Interviewer: What chemical problem does this site pose for a binder?

Designer: The target, a DUF493 domain-containing protein from Flavobacteriales, presents helices, strands and loops in which greasy side chains lie among charges and exposed backbone. A binder has to cover the greasy parts while compensating any polar group it takes away from water.

Interviewer: Our binder is a nanobody, numbered sequentially along its chain rather than by an antibody scheme.

The target is: MLTFLKIYMDMIYICTKVMSLMNSKENPKKFYERFRGQLQTSQEWPGLYMFKFIVKSKSDQVEKLKKLFDKSQKEVSLVNSSKNTFQSLTIKIQMASPDEVIDIYKKVAKIHDVIIL

The starting nanobody is: QVQLVESGGGVVQPGRSLRLSCAASGFTFSLAEMGWYRQAPGKQRELVARIFIRQGLINYADSVKGRFTISRDNSKNTMYLQMNSLKPEDTAVYYCAAFGVLGINDYEEYWGQGTQVTVSS

Predicted starting complex, target first:
């Protein structure tokens, strides 16, 4: 069973990502190319992709987010935080390419009070 | 334990520049966003600039676009806010913030103590 080793490697990966903040000299285009490459190798395209967002409970942000996905068949789930102050919105949807995923993230980034996971 | 320490605030005349720094340490969770927020007297705290860590996207409030620039220096584990062409309406306490998750539904947020920026003639 390699579950313990995978958990350990995932923690190292997460810590590396946290410690690897963007360098002030790096071009934002390089960050997009890195993320696009990660998407390309993570799964087959077209393919099912999962978006996950955190929003405040009882906000209108959930409906704003859903509208970004109104042209495609999707699975939507909404789970409350343990104290009901935040909600986790999960959208599983067929995406044609990494570029389509990135375009969605660009649109979501303009919506206030939404945390993108 | 997560610590965010802001510095670089001060009193300046309109049209001048300031550079804020946020030294970050102690993250033990999956970081999703870092950013700068501000609160003027009698007003609600508002976003100034933020970066979505995994996606590399940057978002600015409309009131600061073209004047403020968010950046990071990975070698120093420090986030910066370069504030140019400062206006009296930029007067506020500026806070560094970090947001992330520890699990599927365990949202975490951390805030610095704030640094005062005052723009007046």
């Amino acid at each position: 069973m390699l579950t313990f080793l995978k958990i350990y490697m995932d923690m190292i990966y997460i810590c590396t990502k946290v410690m690897s903040l963007m360098n002030s000299k790096e071009n934002p285009k390089k960050f997009y190319e890195r993320f696009r490459g990660q998407l390309q190798t993570s799964q087959e395209w077209p393919g099912l992709y999962m978006f996950k967002f955190i929003v405040k409970s009882k906000s209108d942000q959930v409906e704003k987010l859903k509208k970004l996905f109104d042209k495609s068949q999707k699975e939507v789930s909404l789970v409350n935080s343990s104290k009901n102050t935040f909600q986790s919105l999960t959208i599983k949807i067929q995406m044609a390419s990494p570029d389509e995923v990135i375009d969605i993230y660009k649109k979501v980034a303009k919506i206030h009070d939404v945390i993108i996971l | 334990q997560v610590q965010l320490v802001e510095s670089g605030g001060g009193v300046v005349q309109p049209g001048r520049s300031l550079r804020l720094s946020c030294a970050a340490s102690g993250f033990t969770f999956s970081l999703a966003e870092m950013g700068w927020y501000r609160q003027a007297p009698g007003k609600q705290r508002e976003l100034v600039a933020r970066i979505f860590i995994r996606q590399g996207l940057i978002n600015y409030a409309d009131s600061v676009k073209g004047r403020f620039t968010i950046s990071r220096d990975n070698s120093k584990n420090t986030m910066y806010l370069q504030m140019n062409s400062l206006k009296p309406e930029d007067t506020a306490v500026y806070y560094c913030a970090a947001f992330g998750v520890l699990g599927i539904n365990d949202y975490e947020e951390y805030w610095g103590q704030g640094t005062q920026v005052t723009v007046s003639s």

What kind of evidence do we have?

Designer: Every structure and outcome here is a computed prediction, with no laboratory measurement behind it. Each candidate is made from the best design so far and compared with it.

Interviewer: Were the binder to carry L57I, how would it fare?

Designer: L57, in CDR2, rests against target Y105 and K106. The mutant likely binds far worse, so leucine stays. No reliable pose emerges, leaving no new contacts to explain why moving a methyl group costs so much.

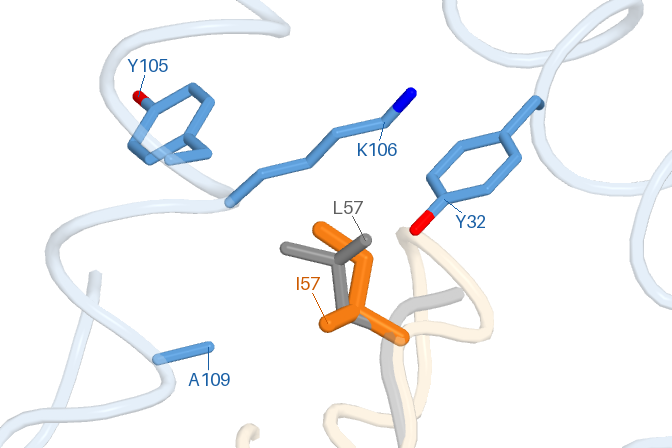
L57I laid onto the earlier pose, with the old side chain gray, the new one orange, and target Y32, Y105, K106 and A109 blue. Each close-up shows one of several predicted models, with close polar atoms joined by dashes; the text follows the consensus of the predictions, so the two can differ.

Interviewer: A32, in CDR1, grazes target I115, I116 and L117. Might A32T be expected to bind more poorly?

Designer: Yes, poorer binding is expected, and alanine is kept. The complex cannot be placed with confidence, but threonine may be too bulky or too polar beside those hydrophobic residues.

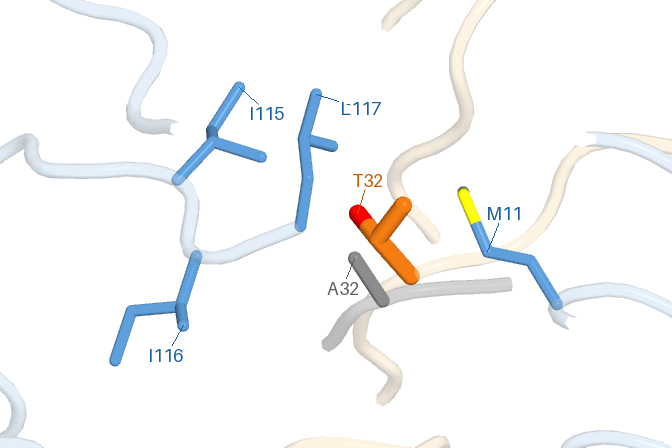
A32T near target M11, I115, I116 and L117.

Interviewer: In CDR3, I104 just brushes target K52. Does I104P lose affinity?

Designer: No, it gains a great deal of predicted affinity and becomes the best design so far. Proline only skims target M11, but the pose shifts. Binder E33, Q55 and F99 gain packing against target I115, I116 and I54, respectively. Binder R72 and N74 lose contacts with target M22, and binder V101 eases away from target L117. Proline restricts the backbone, so I infer that it shapes CDR3 in a way that seats other residues better.

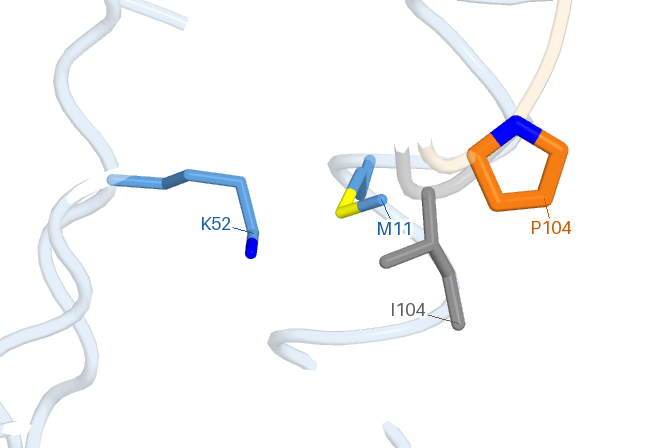
I104P with target M11 and K52.

Interviewer: Can you tell me whether E109W improves or worsens binding?

Designer: E109, in CDR3, forms a salt bridge with target K56 and leans on F86. The mutation improves predicted binding and is carried forward with I104P. Tryptophan lies against target F86 and I115, while binder E33 loses its packing on that isoleucine. Covering this hydrophobic patch with a ring probably outweighs the lost salt bridge.

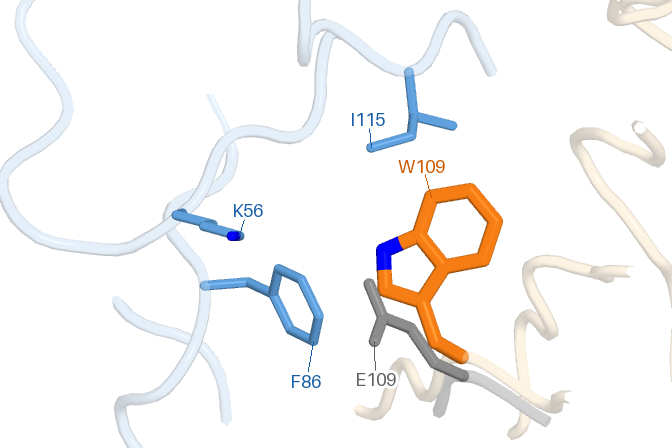
E109W with target K56, F86 and I115.

Interviewer: With that tryptophan on target F86 and I115, how would W109F fare?

Designer: Likely on par, so tryptophan remains. Phenylalanine reaches the same target residues, which suggests that a smaller aromatic group covers the patch adequately.

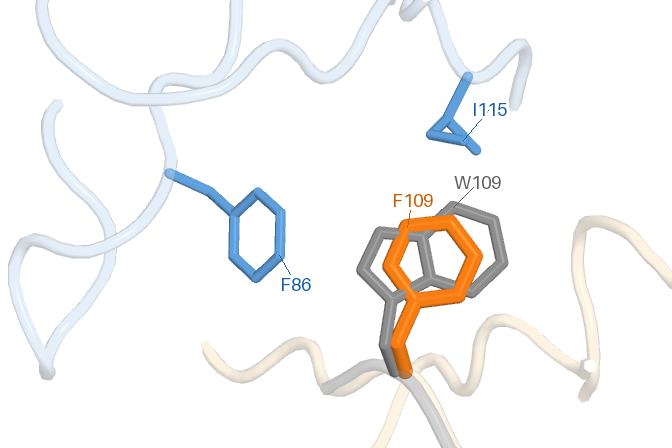
W109F beside target F86 and I115.

Interviewer: Might F29S be expected to weaken binding?

Designer: F29, in CDR1, has no lasting contact with the target. Binding should be similar, and the mutation is not adopted. Serine makes no lasting contact either, which probably explains why so large a chemical change matters so little.

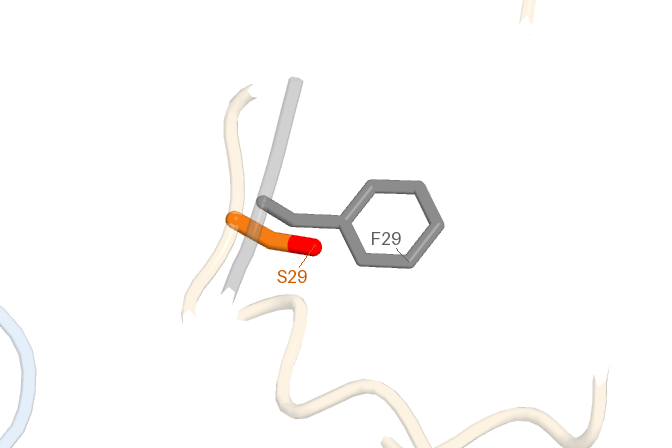
F29S, with no target residue close enough to be drawn.

Interviewer: V101, in CDR3, now lightly touches target Y8 and L117. Does V101W lose affinity?

Designer: Yes, predicted affinity is lost, and valine stays. Tryptophan packs against target M11, I14 and L117, binder P104 reaches target I7, and binder D106 gains a hydrogen bond to target S82. However, the backbone of binder N105 loses a hydrogen bond to that serine. The large ring may buy its contacts by disturbing the rest of the loop.

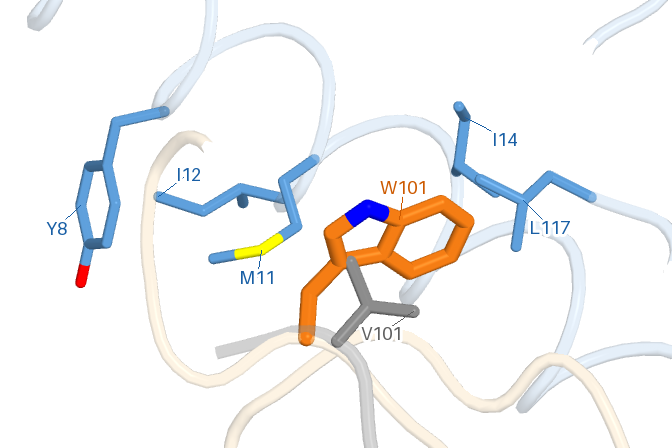
V101W among target Y8, M11, I14 and L117.

Interviewer: Does N105F improve binding or worsen it?

Designer: N105, in CDR3, uses its backbone to hydrogen-bond with both the backbone and side chain of target S82. The mutation greatly worsens predicted binding and is dropped. There is no dependable pose to inspect. Phenylalanine has the same backbone groups, so perhaps its bulk does not fit, or asparagine favors the loop shape that presents them.

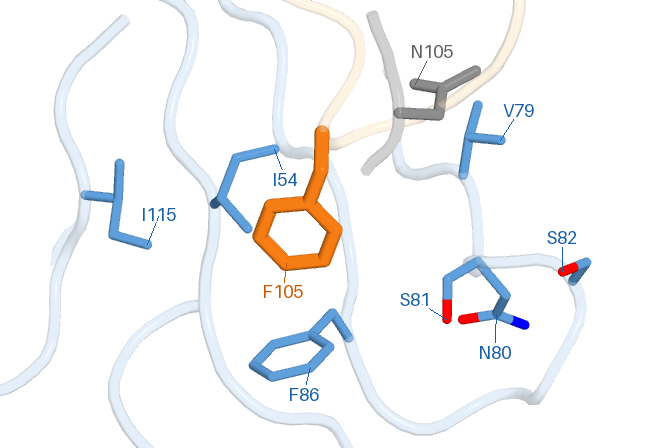
N105F near target V79, N80, S81, S82 and F86.

Interviewer: In the best design so far, binder P104 sits against target Y8. How would the reversal, P104I, fare?

Designer: Likely far worse, so proline is retained. Isoleucine finds no consistent partner, the pose shifts, and binder N105 loses a backbone hydrogen bond to target S82. This supports the idea that proline organizes the loop, even with binder W109 present.

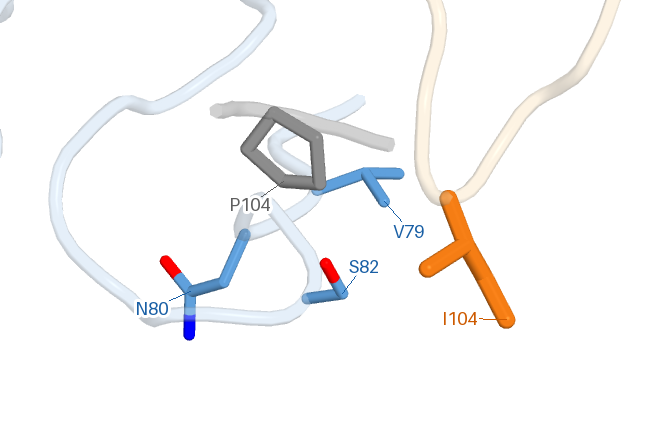
P104I near target V79, N80 and S82, with the old binder laid onto the new pose.

Interviewer: R50, in CDR2, hydrogen-bonds to the backbone of target A109, I111 and V114. Might R50Q bind more poorly?

Designer: Yes, much poorer binding is expected, and arginine stays. No convincing pose is found. Arginine's guanidinium group can donate hydrogen bonds to a cluster of backbone carbonyls, an arrangement that the shorter, neutral glutamine probably cannot reproduce.

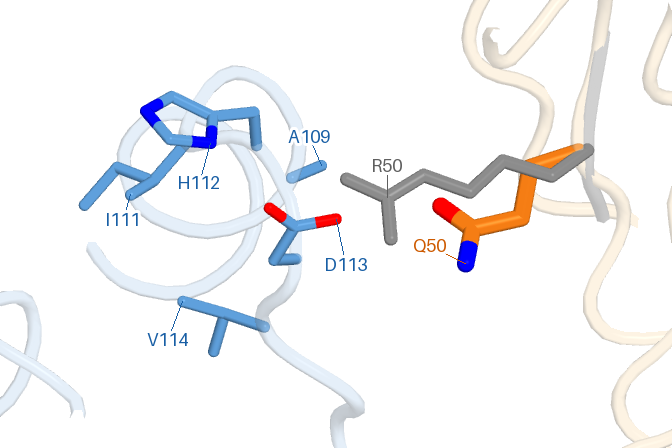
R50Q laid onto the earlier pose, beside target A109, I111 and V114.

Interviewer: Nearby in CDR2, F52 nestles against target A109 and I116. Does F52Y cost affinity?

Designer: Yes, modelled affinity falls, so it is set aside. Tyrosine keeps those contacts, adds target I115 and hydrogen-bonds to the backbone of target V114. Meanwhile, binder R50 loses its bond to that backbone. The hydroxyl seems to compete with arginine for a partner that was already satisfied.

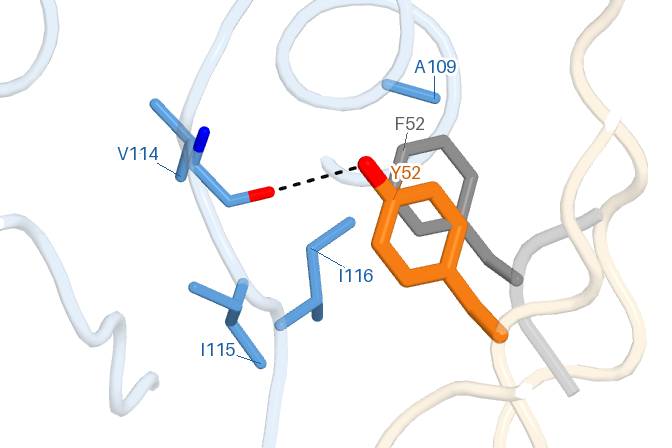
F52Y with target A109, V114, I115 and I116.

Interviewer: At that same contact with target A109 and I116, does F52I help or hurt?

Designer: It hurts predicted binding badly, and phenylalanine is kept. The placement is uncertain, but a shorter, branched side chain may fail to fill the space that a flat ring occupies. That would fit the milder loss with tyrosine.

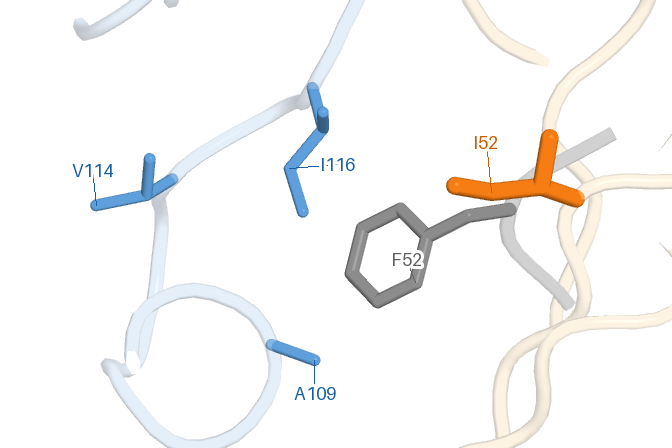
F52I laid onto the earlier pose, near target A109, V114 and I116.

Interviewer: Were the binder to carry Y107V, how would it compare?

Designer: Y107, in CDR3, lies across target I54, S81 and F86. This candidate likely binds far worse and is not kept. Valine retains only the contact with target F86, apparently lacking the reach to span the patch.

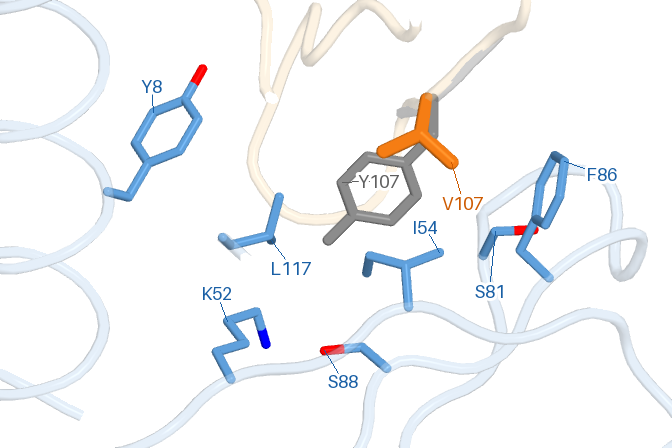
Y107V with target residues including I54, S81 and F86.

Interviewer: Returning to the arginine that bonds to the backbone of target A109, I111 and V114, might R50S bind less well?

Designer: Yes, far weaker binding is expected, so R50 remains. This candidate has no trustworthy pose. Serine and glutamine can both form hydrogen bonds, so polarity alone seems insufficient without arginine's length, charge or geometry.

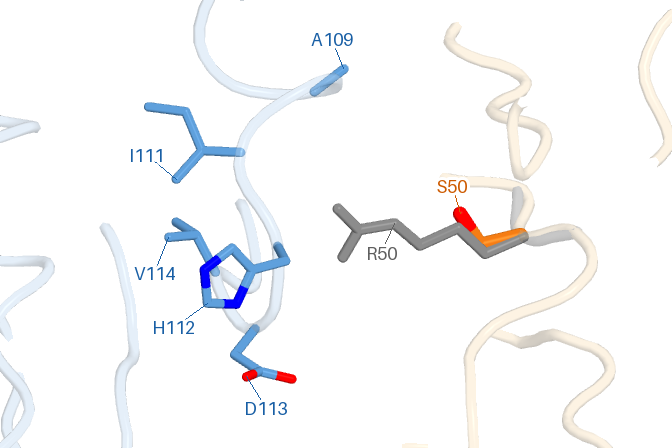
R50S laid onto the earlier pose, beside target A109, I111 and V114.

Interviewer: Does R54L lose affinity?

Designer: R54, in CDR2, rests on target F35 and hydrogen-bonds to target Y105 and the backbone of L117. Affinity is predicted to drop, and arginine stays. Leucine instead meets target K17, V18, L21 and L117, while binder P104 gains packing on target M11. The new greasy contacts probably do not repay the lost hydrogen bonds.

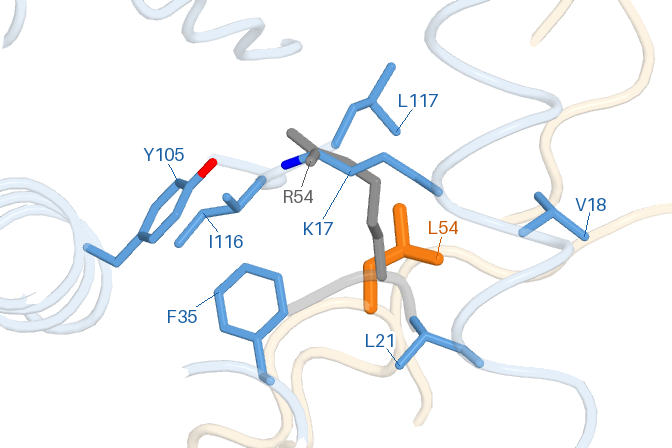
R54L with target K17, V18, L21, F35, Y105 and L117.

Interviewer: Can you tell me whether P104F, replacing the proline against target Y8, improves or worsens binding?

Designer: It sharply worsens computed binding, so proline holds its place. No pose is clear enough to interpret. With isoleucine also disfavored, this position appears to need proline's backbone constraint more than hydrophobic bulk.

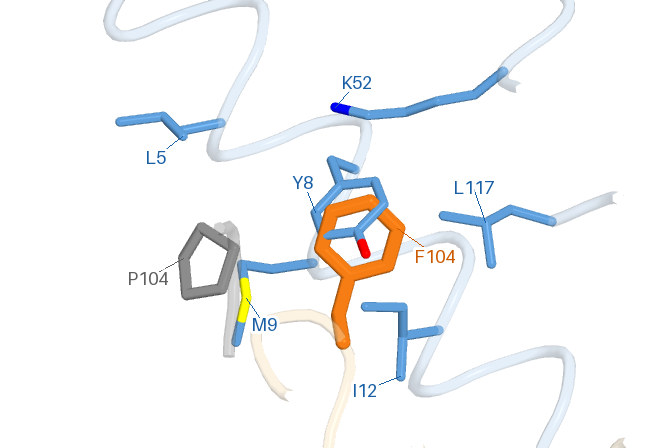
P104F laid onto the earlier pose, near target L5, Y8, M9 and I12.

Interviewer: Binder L57 now contacts target Y32, Y105 and K106. How would L57V fare?

Designer: Likely about the same, and leucine is retained. Valine keeps only target Y32, but binder F52 picks up target I115 and binder N59 picks up target A109, which may compensate. Valine and isoleucine both branch next to the backbone, so branching alone cannot explain the L57I result. That mutation was also made in the starting design, so the comparison is indirect.

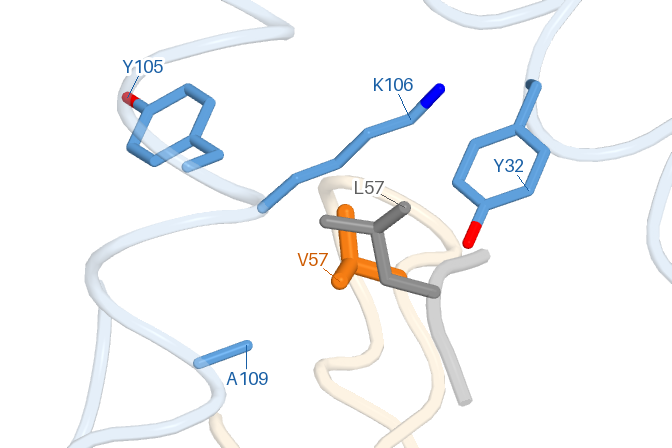
L57V with target Y32, Y105, K106 and A109.

Interviewer: Which design comes out best overall?

Designer: The one carrying I104P and E109W, which is predicted to bind far better than the start and has a confidently modelled interface.

Its sequence is: QVQLVESGGGVVQPGRSLRLSCAASGFTFSLAEMGWYRQAPGKQRELVARIFIRQGLINYADSVKGRFTISRDNSKNTMYLQMNSLKPEDTAVYYCAAFGVLGPNDYEWYWGQGTQVTVSS

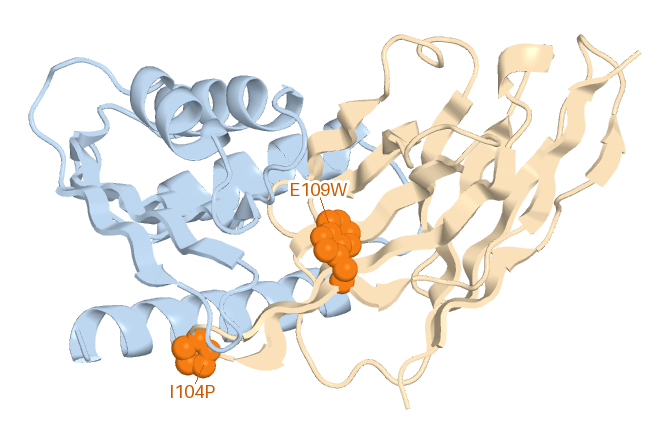
The whole final complex, with the target pale blue, the binder pale orange, and the side chains from I104P and E109W as orange spheres.

Interviewer: What does this target want from a binder?

Designer: The predictions favor a CDR2 that satisfies exposed target backbone. That means arginine at binder position 50 for target A109, I111 and V114, and arginine at 54 for target L117 and the side chain of Y105. Binder Q55 also bonds to the target's backbone, though it was never varied. Alongside them, position 52 does best with phenylalanine, and 57 accepts leucine or valine.

In CDR3, they favor proline at 104, probably for loop shape, and asparagine at 105, whose backbone pairs with target S82. Tyrosine at 107 and either tryptophan or phenylalanine at 109 join binder F99 in covering the target's hydrophobic patch of I54, F86 and I115.

On the binder, they argue against replacing those arginines or the proline, trading the rings at 52 and 107 for branched side chains, adding a hydroxyl at 52, or adding bulk at 32, 101 or 105. Isoleucine at 57 also warrants caution. Throughout, extra contacts tend not to improve predicted binding when they displace the hydrogen bonds of binder R50, R54 or N105.